Substitutions in an antibody Fv against ferrous iron transport protein A

A leucine, set in a loop between a lysine and a glycine-proline pair, marks this site on ferrous iron transport protein A from Bacillota. Strands and helices beside it supply hydrophobic and basic side chains. All structures and outcomes here are model predictions, untested by experiment.

Target sequence: MPLSHTKKGQTVVLKEISWGKELKRKLNNLGLTDGVKLEIVKHSKLGPWIIEVRGARLALGRGIIDKIEVELA

Starting heavy and light chains: VH: QVQLQQPGAELVKPGTSMKLSCKASGYTNGFSYMHWVKQRPGQGLEWIGMIDLEFGEKKYNENFKSKATLTVDKSSSTAYMQFSSLTSEDSAVYYCVRQIFDVYDPDYFTFYWGQGTTLTVSS VL: DIVLTQSPASLAVSLGQRATISCRASESLIDEDLNMLHWYQQKPGQPPKLLIFRASDLESGIPVRFSGSGSRTDFTLTINPVEADDVATYYCHQDVEAPVTFGSGTKLEIK

Predicted structure:
């Protein structure tokens, strides 16, 4: 399921980044790699989502969270 | 430093289409939404819509959906608002407003306002 | 749509006194434990200038005589003490949900 369909407090596993080679590379450099665990920390209606990955919190825009495929952990 | 460049004034005839520009400059460590806001003389502020400067995802105020189209040229970091068929009711100052977020600082939050474009629709 | 109701529409305050401006929202402005209500100052011929964000956080470079308070639906901008440079129109602004909306404004004058 897209990351955008998750709920606050869920832990998920990253499966795929579906946009393009450049976006995938940028997100991989942030630690968003295949198989990594993600926790949904904040779930804003208009603003960015905040996720926790590898012990760090990142702010991601709506366009990014729609491009990340995940599974429930 | 973040800066927004808008034309100062535009004078156009009713019934024409036109495109207002807002060029964003300055380095940021994150991503941005560009908002557009209308203000008629001596009146309050109306939100027209917003666009994601990276991905082009848009949201509109329903009152402006048939009037305005938001686009972005990512290569020049320029946001545009195009009007369909201008009327005298479209005469106003139009602001672009850059909302900036930092990927690594989730508490970072700010708005930068352009100087505004004064649009006059007159025959 | 979230309606923001400002009061008063105008006020006159003596130099050195306190000005208080109210903004009431038709729905809660809490998004993920934050009050997404912002305050702006606008002078004629200028864009709005951000004063306070998230109800009570002072924007960088804004004097501490500006302060914000309130939560959920009821918010207050306080200017204390009022100075001559504060003659302007003040707006509240919410970005909890689309459409993003503004209050109708409060005009501050020196009496």
């Amino acid at each position: 399921m897209p990351l955008s369909h998750t709920k606050k407090g869920q832990t998920v596993v990253l499966k795929e980044i579906s946009w393009g080679k450049e976006l995938k590379r940028k997100l991989n450099n942030l630690g968003l790699t295949d198989g990594v665990k993600l926790e949904i920390v904040k779930h804003s209606k208009l603003g960015p989502w905040i996720i926790e990955v590898r012990g760090a919190r990142l702010a991601l825009g709506r366009g990014i969270i729609d491009k990340i495929e995940v599974e429930l952990a | 430093q973040v800066q927004l460049q808008q034309p100062g004034a535009e004078l156009v005839k009713p019934g024409t289409s036109m495109k207002l520009s807002c060029k964003a400059s300055g380095y940021t460590n994150g991503f941005s939404y560009m908002h557009w806001v209308k203000q008629r003389p001596g009146q309050g502020l109306e939100w027209i819509g917003m666009i994601d400067l990276e991905f082009g995802e848009k949201k509109y105020n329903e009152n402006f959906k048939s009037k305005a189209t938001l686009t972005v040229d990512k290569s020049s970091s320029t946001a545009y608002m195009q009007f369909s068929s201008l009327t005298s009711e479209d005469s106003a100052v139009y602001y672009c407003v850059r909302q900036i977020f930092d990927v690594y600082d989730p508490d970072y939050f700010t708005f930068y306002w352009g100087q505004g474009t004064t649009l006059t629709v007159s025959s | 749509d979230i309606v923001l109701t400002q009061s008063p529409a105008s006020l006159a305050v003596s130099l050195g006194q306190r000005a208080t401006i109210s903004c009431r929202a038709s729905e809660s402005l809490i998004d993920e434990d934050l009050n997404m209500l912002h305050w702006y100052q606008q002078k004629p011929g200028q864009p709005p200038k951000l004063l306070i964000f998230r109800a009570s956080d002072l924007e960088s470079g804004i004097p501490v005589r500006f302060s914000g308070s309130g939560s959920r639906t009821d918010f207050t901008l306080t200017i204390n003490p009022v100075e001559a440079d504060d003659v302007a129109t003040y707006y509240c602004h919410q970005d909890v949900e689309a459409p993003v909306t503004f209050g109708s404004g409060t005009k501050l004058e020196i009496k």

Numbering is sequential along each chain. Antibody residues are labelled heavy or light; all others are the target's. Each mutant is compared with the parent, the best design so far.

1. Light D31S + E32Y + A98L ranks far lower. In the parent, light D31 and E32 hydrogen-bond to the backbones of K45 and H43, and light E32 pairs with K8, while light A98 only brushes L46. The mutant cannot be placed reliably, so its contacts are unknown, but losing acids beside a lysine-rich surface is a plausible cost.

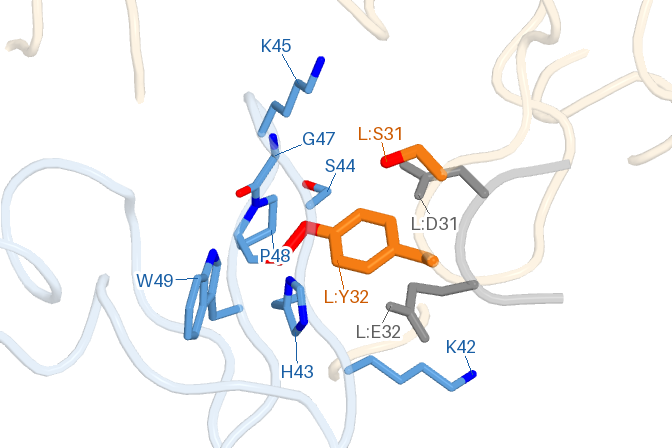
Light E32Y and D31S beside target K42 to K45, with old side chains gray, new ones orange and target residues blue. These views use one predicted model apiece and draw its polar contacts as dashes; some don't hold up in repeat predictions, and the text doesn't count them.

2. Heavy Y33E + F55L + light V96E + E97W also ranks far lower. Heavy F55 had lain against W19, L23, G63 and I64, and light E97 had formed a salt bridge with K45; the other two positions only skirted the loop around L46. With no dependable mutant structure, the responsible substitution is unclear.

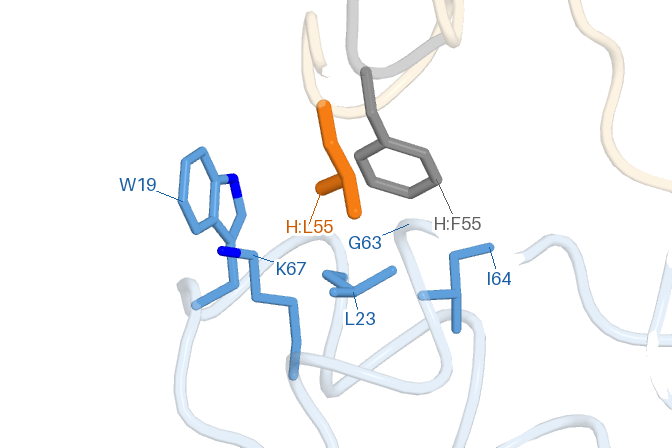
Heavy F55L near target W19, L23, G63 and I64.

3. Heavy N29V + F31Y + P106Y ranks higher and becomes the parent. Where phenylalanine made only glancing contact, heavy Y31 rests against P48 and A59 and hydrogen-bonds to the G61 backbone, probably through its added hydroxyl. Heavy Y106 keeps proline's I50 contact and trades R57 for V41 and K42. Heavy V29, like the asparagine, makes no lasting contact. Unchanged heavy Y33 now engages L46 to P48, though heavy V103 loses its backbone bond to A59.

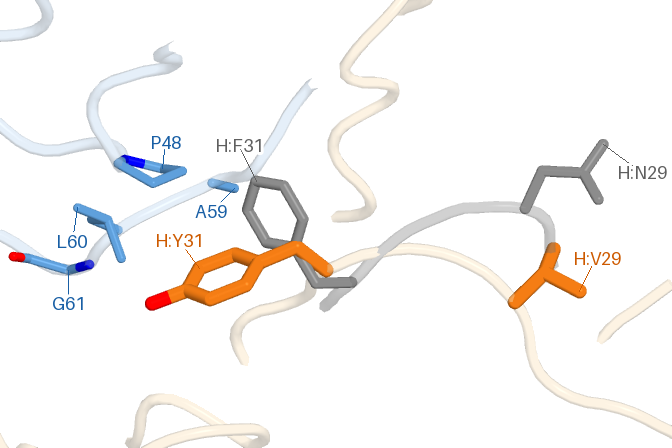
Heavy F31Y and N29V with target P48 and A59 to G61, the old binder overlaid on the new pose.

4. Heavy Y31R + D102N + Y104P + light I30V ranks far lower. Arginine at heavy 31 loses P48 and the G61 bond, and proline at heavy 104 gives up tyrosine's bond to the R57 backbone. Heavy 102 and light 30 lose only faint contacts. Heavy Y33 and light D31 also release the loop backbone, so the damage appears widespread.

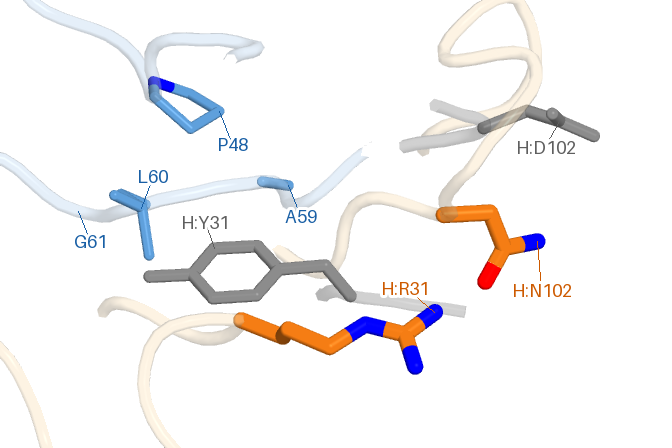
Heavy Y31R and D102N with target P48 and A59 to G61.

5. Heavy D52E + Y104L + light E32F + D95S ranks lower. Light F32 lies against K42, S44 and P48 but cannot keep glutamate's salt bridge with K8, and heavy L104 lets go of R57. Heavy 52 and light 95 were marginal already. New links from light V96 to L46 and light E97 to K45 apparently do not compensate.

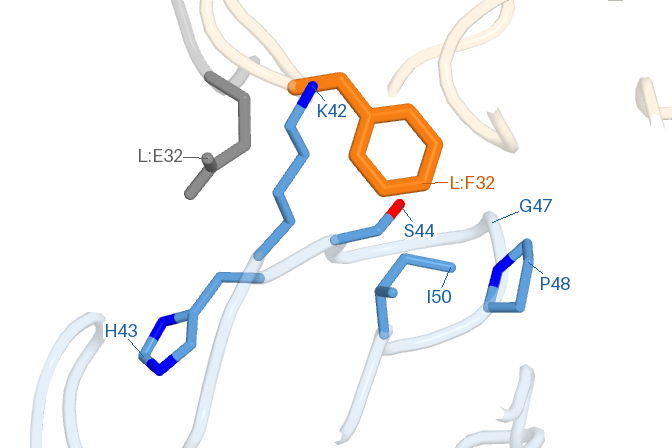
Light E32F near target K42, S44 and P48, the old binder overlaid on the new pose.

6. Heavy Y31F + F101W + light D95N ranks lower. Without its hydroxyl, heavy 31 loses the G61 bond and moves from P48 and A59 to L30. The bulkier heavy W101 keeps P48 and bonds to the A59 backbone, while light 95 still just grazes L46. The antibody shifts and heavy Y33 leaves the loop for R62, which may outweigh the new contacts.

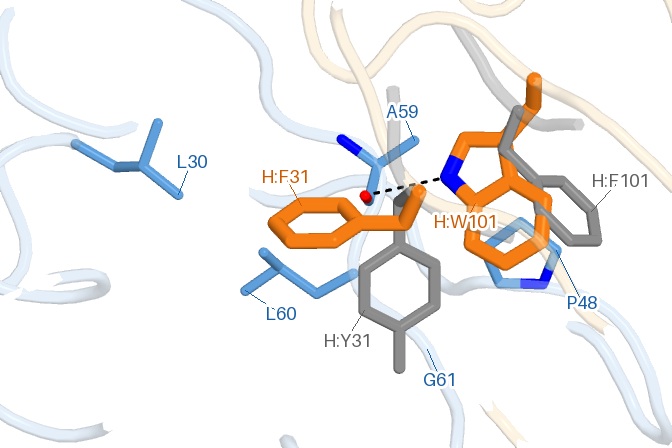
Heavy Y31F and F101W near target L30, P48, A59 and G61, the old binder overlaid on the new pose.

7. Heavy Y104E + Y106D + light D31L + V96R ranks lower. Acids might seem suited to R57 and K42, yet neither forms a salt bridge: heavy E104 scarcely reaches R57, and heavy D106 trades tyrosine's packing for a bond from its backbone to K42. Light L31 loses aspartate's hydrogen bonds to S44 and K45, and light R96 puts positive charge beside K45, a likely repulsion.

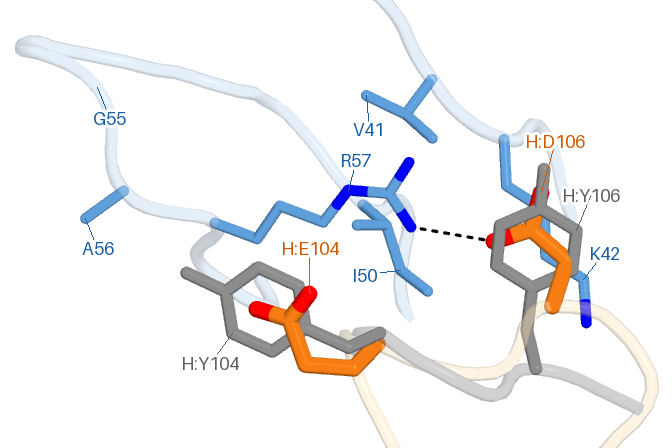
Heavy Y106D and Y104E near target V41, K42, I50 and R57.

8. Heavy Y33L + F55I + light I30T + V96G ranks lower. Heavy L33 cannot make tyrosine's bond to the L46 backbone and loses G47 and P48. Heavy I55 meets W19 and G63, where phenylalanine covered K26, L27, L60 and I64. Both light positions remain peripheral. The pose shifts and heavy Y31 loses G61, suggesting that the replaced rings helped seat the antibody.

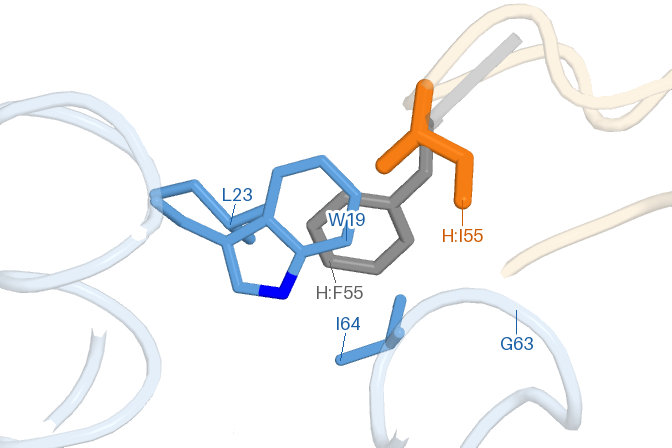
Heavy F55I near target W19, L23, G63 and I64, the old binder overlaid on the new pose.

9. Heavy E54A + V103I + Y106V + light V96L ranks lower. Alanine removes the salt bridge from heavy 54 to K26. Heavy I103 moves from R57 toward L30 and L58, heavy V106 contacts I50 and R57 to A59, and light 96 stays marginal. In this shifted pose, heavy Y31 and Y33 both leave P48, and heavy E57 approaches the like-charged D66, both plausible costs.

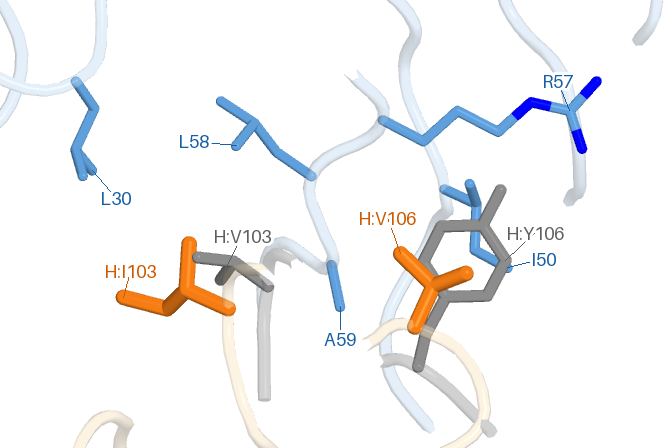
Heavy Y106V and V103I near target L30, I50 and R57 to A59, the old binder overlaid on the new pose.

10. Heavy F101Q + Y106L + light D95N + E97V ranks about level, and the parent stays. Heavy 101 gives up G47 and P48, heavy 106 loosens against V41, K42 and I50, and both light positions still only brush L46. The contacts do not explain this tolerance, but neither ring seems essential here.

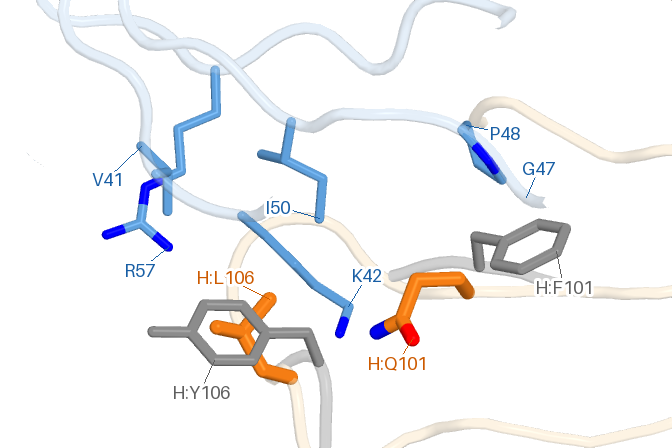
Heavy Y106L and F101Q near target K42, G47, P48 and I50.

11. Heavy F55Y + Y104F + light A98L also ranks about level and is not kept. Heavy Y55 retains phenylalanine's contacts, adds L23 and bonds to the A59 backbone, while heavy F104 loses R57. Light L98 settles against L46 as heavy M50 and K59 withdraw from it. Gains and losses may cancel.

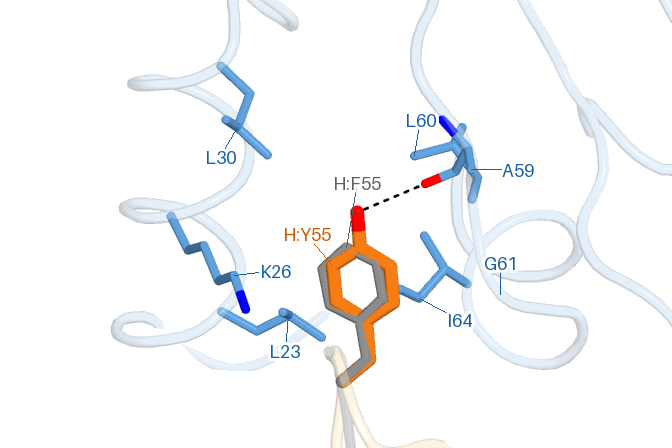
Heavy F55Y near target L23, K26, A59 and I64.

12. Heavy F55Y + V103L + Y106V + light I30F ranks higher and becomes the parent. Heavy Y55 again reaches L23 and the A59 backbone, this time with heavy Y104 still holding R57. Heavy L103 keeps valine's contacts with R57 and A59 and extends to I50, a good hydrophobic match. The smaller heavy V106 retains K42 and I50. Light 30, previously marginal, bonds to K45 through its own backbone. No substitution can be credited alone.

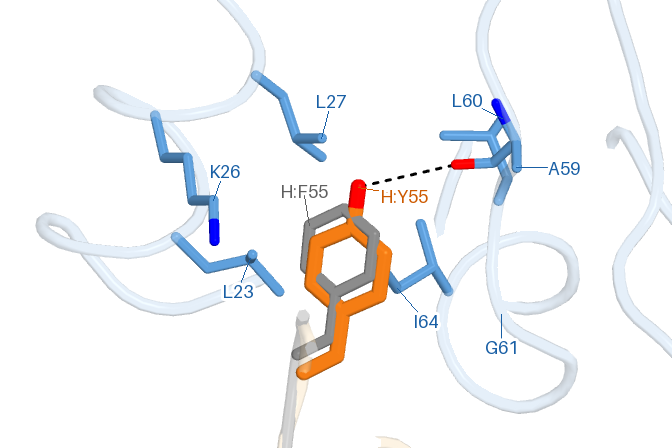
Heavy F55Y with target L23, K26, L27, A59 and I64.

13. Heavy M50F + light D31Q + E32Q + D95M ranks lower. Heavy F50 makes less contact with L46 than the flexible methionine did, and light Q31 loses S44 and K45. Light Q32 bonds to the H43 backbone, and light 95 stays peripheral. Heavy Y55 also loses its A59 bond. Removing negative charge near the lysines may contribute.

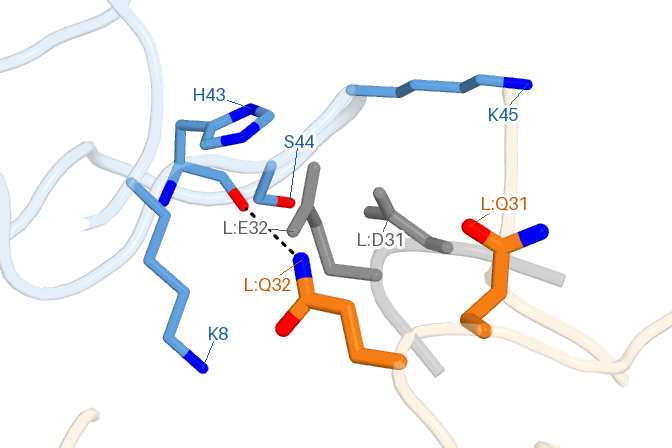
Light E32Q and D31Q near target K8 and H43 to K45.

14. Heavy Y31F + L103I + light D95N + V96L ranks far lower. Heavy F31 keeps P48 but loses A59 and the G61 bond. Heavy I103 loses leucine's hold on I50, R57 and A59, perhaps because branching near the backbone fits poorly, and heavy Y104 releases R57 too. Light L96 gains contact with K45, and light 95 still grazes L46.

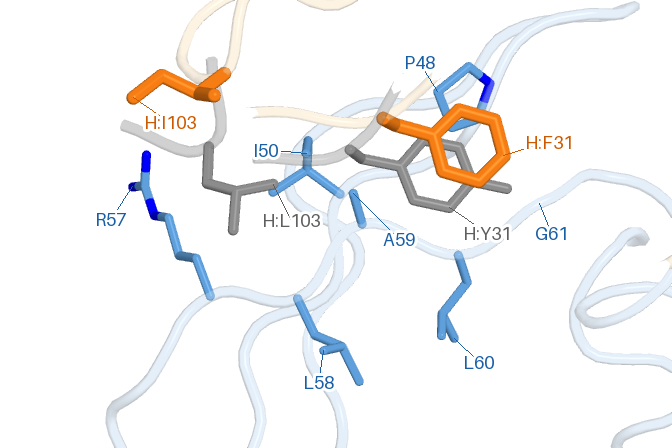
Heavy Y31F and L103I near target P48, I50, R57, A59 and G61.

15. Heavy M50L + E57S + F101L + light A98Y ranks far lower. In the parent, heavy M50 and F101 cover L46 to P48, heavy E57 bonds to the G63 backbone, and light A98 sits at the edge of L46. The mutant has no trustworthy placement, so crowding around L46 is only a guess.

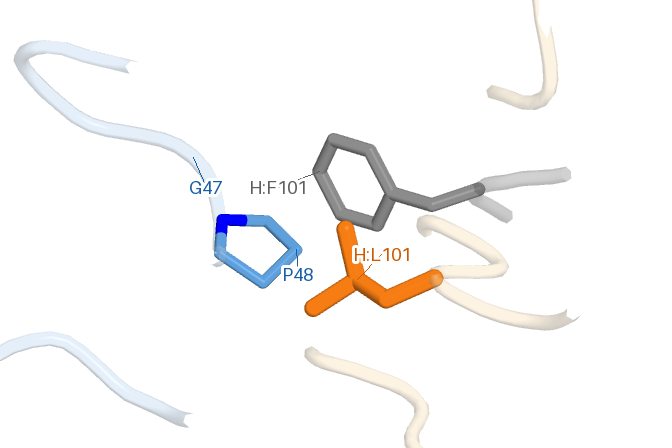
Heavy F101L beside target G47 and P48, the mutant overlaid on the parent's pose.

The best design is mutant 12, carrying heavy N29V + F31Y + F55Y + V103L + P106V + light I30F. It ranks far higher than the start, with a confidently predicted interface.

Final sequences: VH: QVQLQQPGAELVKPGTSMKLSCKASGYTVGYSYMHWVKQRPGQGLEWIGMIDLEYGEKKYNENFKSKATLTVDKSSSTAYMQFSSLTSEDSAVYYCVRQIFDLYDVDYFTFYWGQGTTLTVSS VL: DIVLTQSPASLAVSLGQRATISCRASESLFDEDLNMLHWYQQKPGQPPKLLIFRASDLESGIPVRFSGSGSRTDFTLTINPVEADDVATYYCHQDVEAPVTFGSGTKLEIK

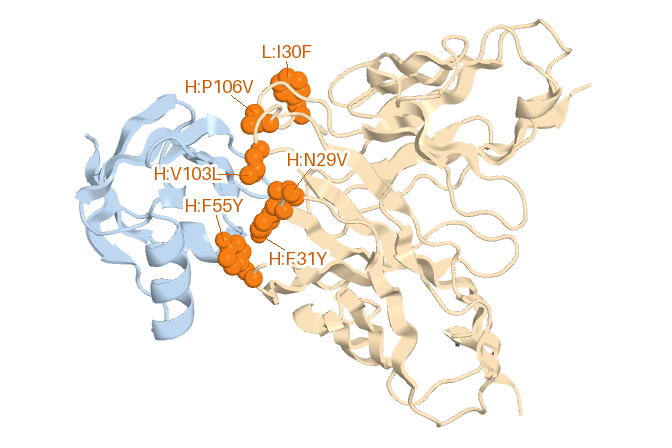
The final complex, target pale blue and antibody pale orange, with side chains changed from the start as orange spheres.

The predictions favor rings that also hydrogen-bond to the target's backbone: tyrosines at heavy 31, 33 and 55, reaching G61, L46 and A59. They favor methionine at heavy 50 against L46, leucine at heavy 103 against I50 and A59, and tyrosine at heavy 104 against R57. Heavy 106 accepts hydrophobic side chains of different sizes. Acids suit the basic rim, with heavy E54 at K26, heavy D107 at K42, and light D31 and E32 along H43 to K45.

Because substitutions came in groups, each preference is an inference. The patterns to avoid are removing the heavy 31 hydroxyl, replacing the rings at heavy 33 or 55, isoleucine at heavy 103, neutralizing light 31 and 32, and positive charge beside K45. New contacts tend not to help when the antibody loses its modelled hold on the loop from L46 to P48.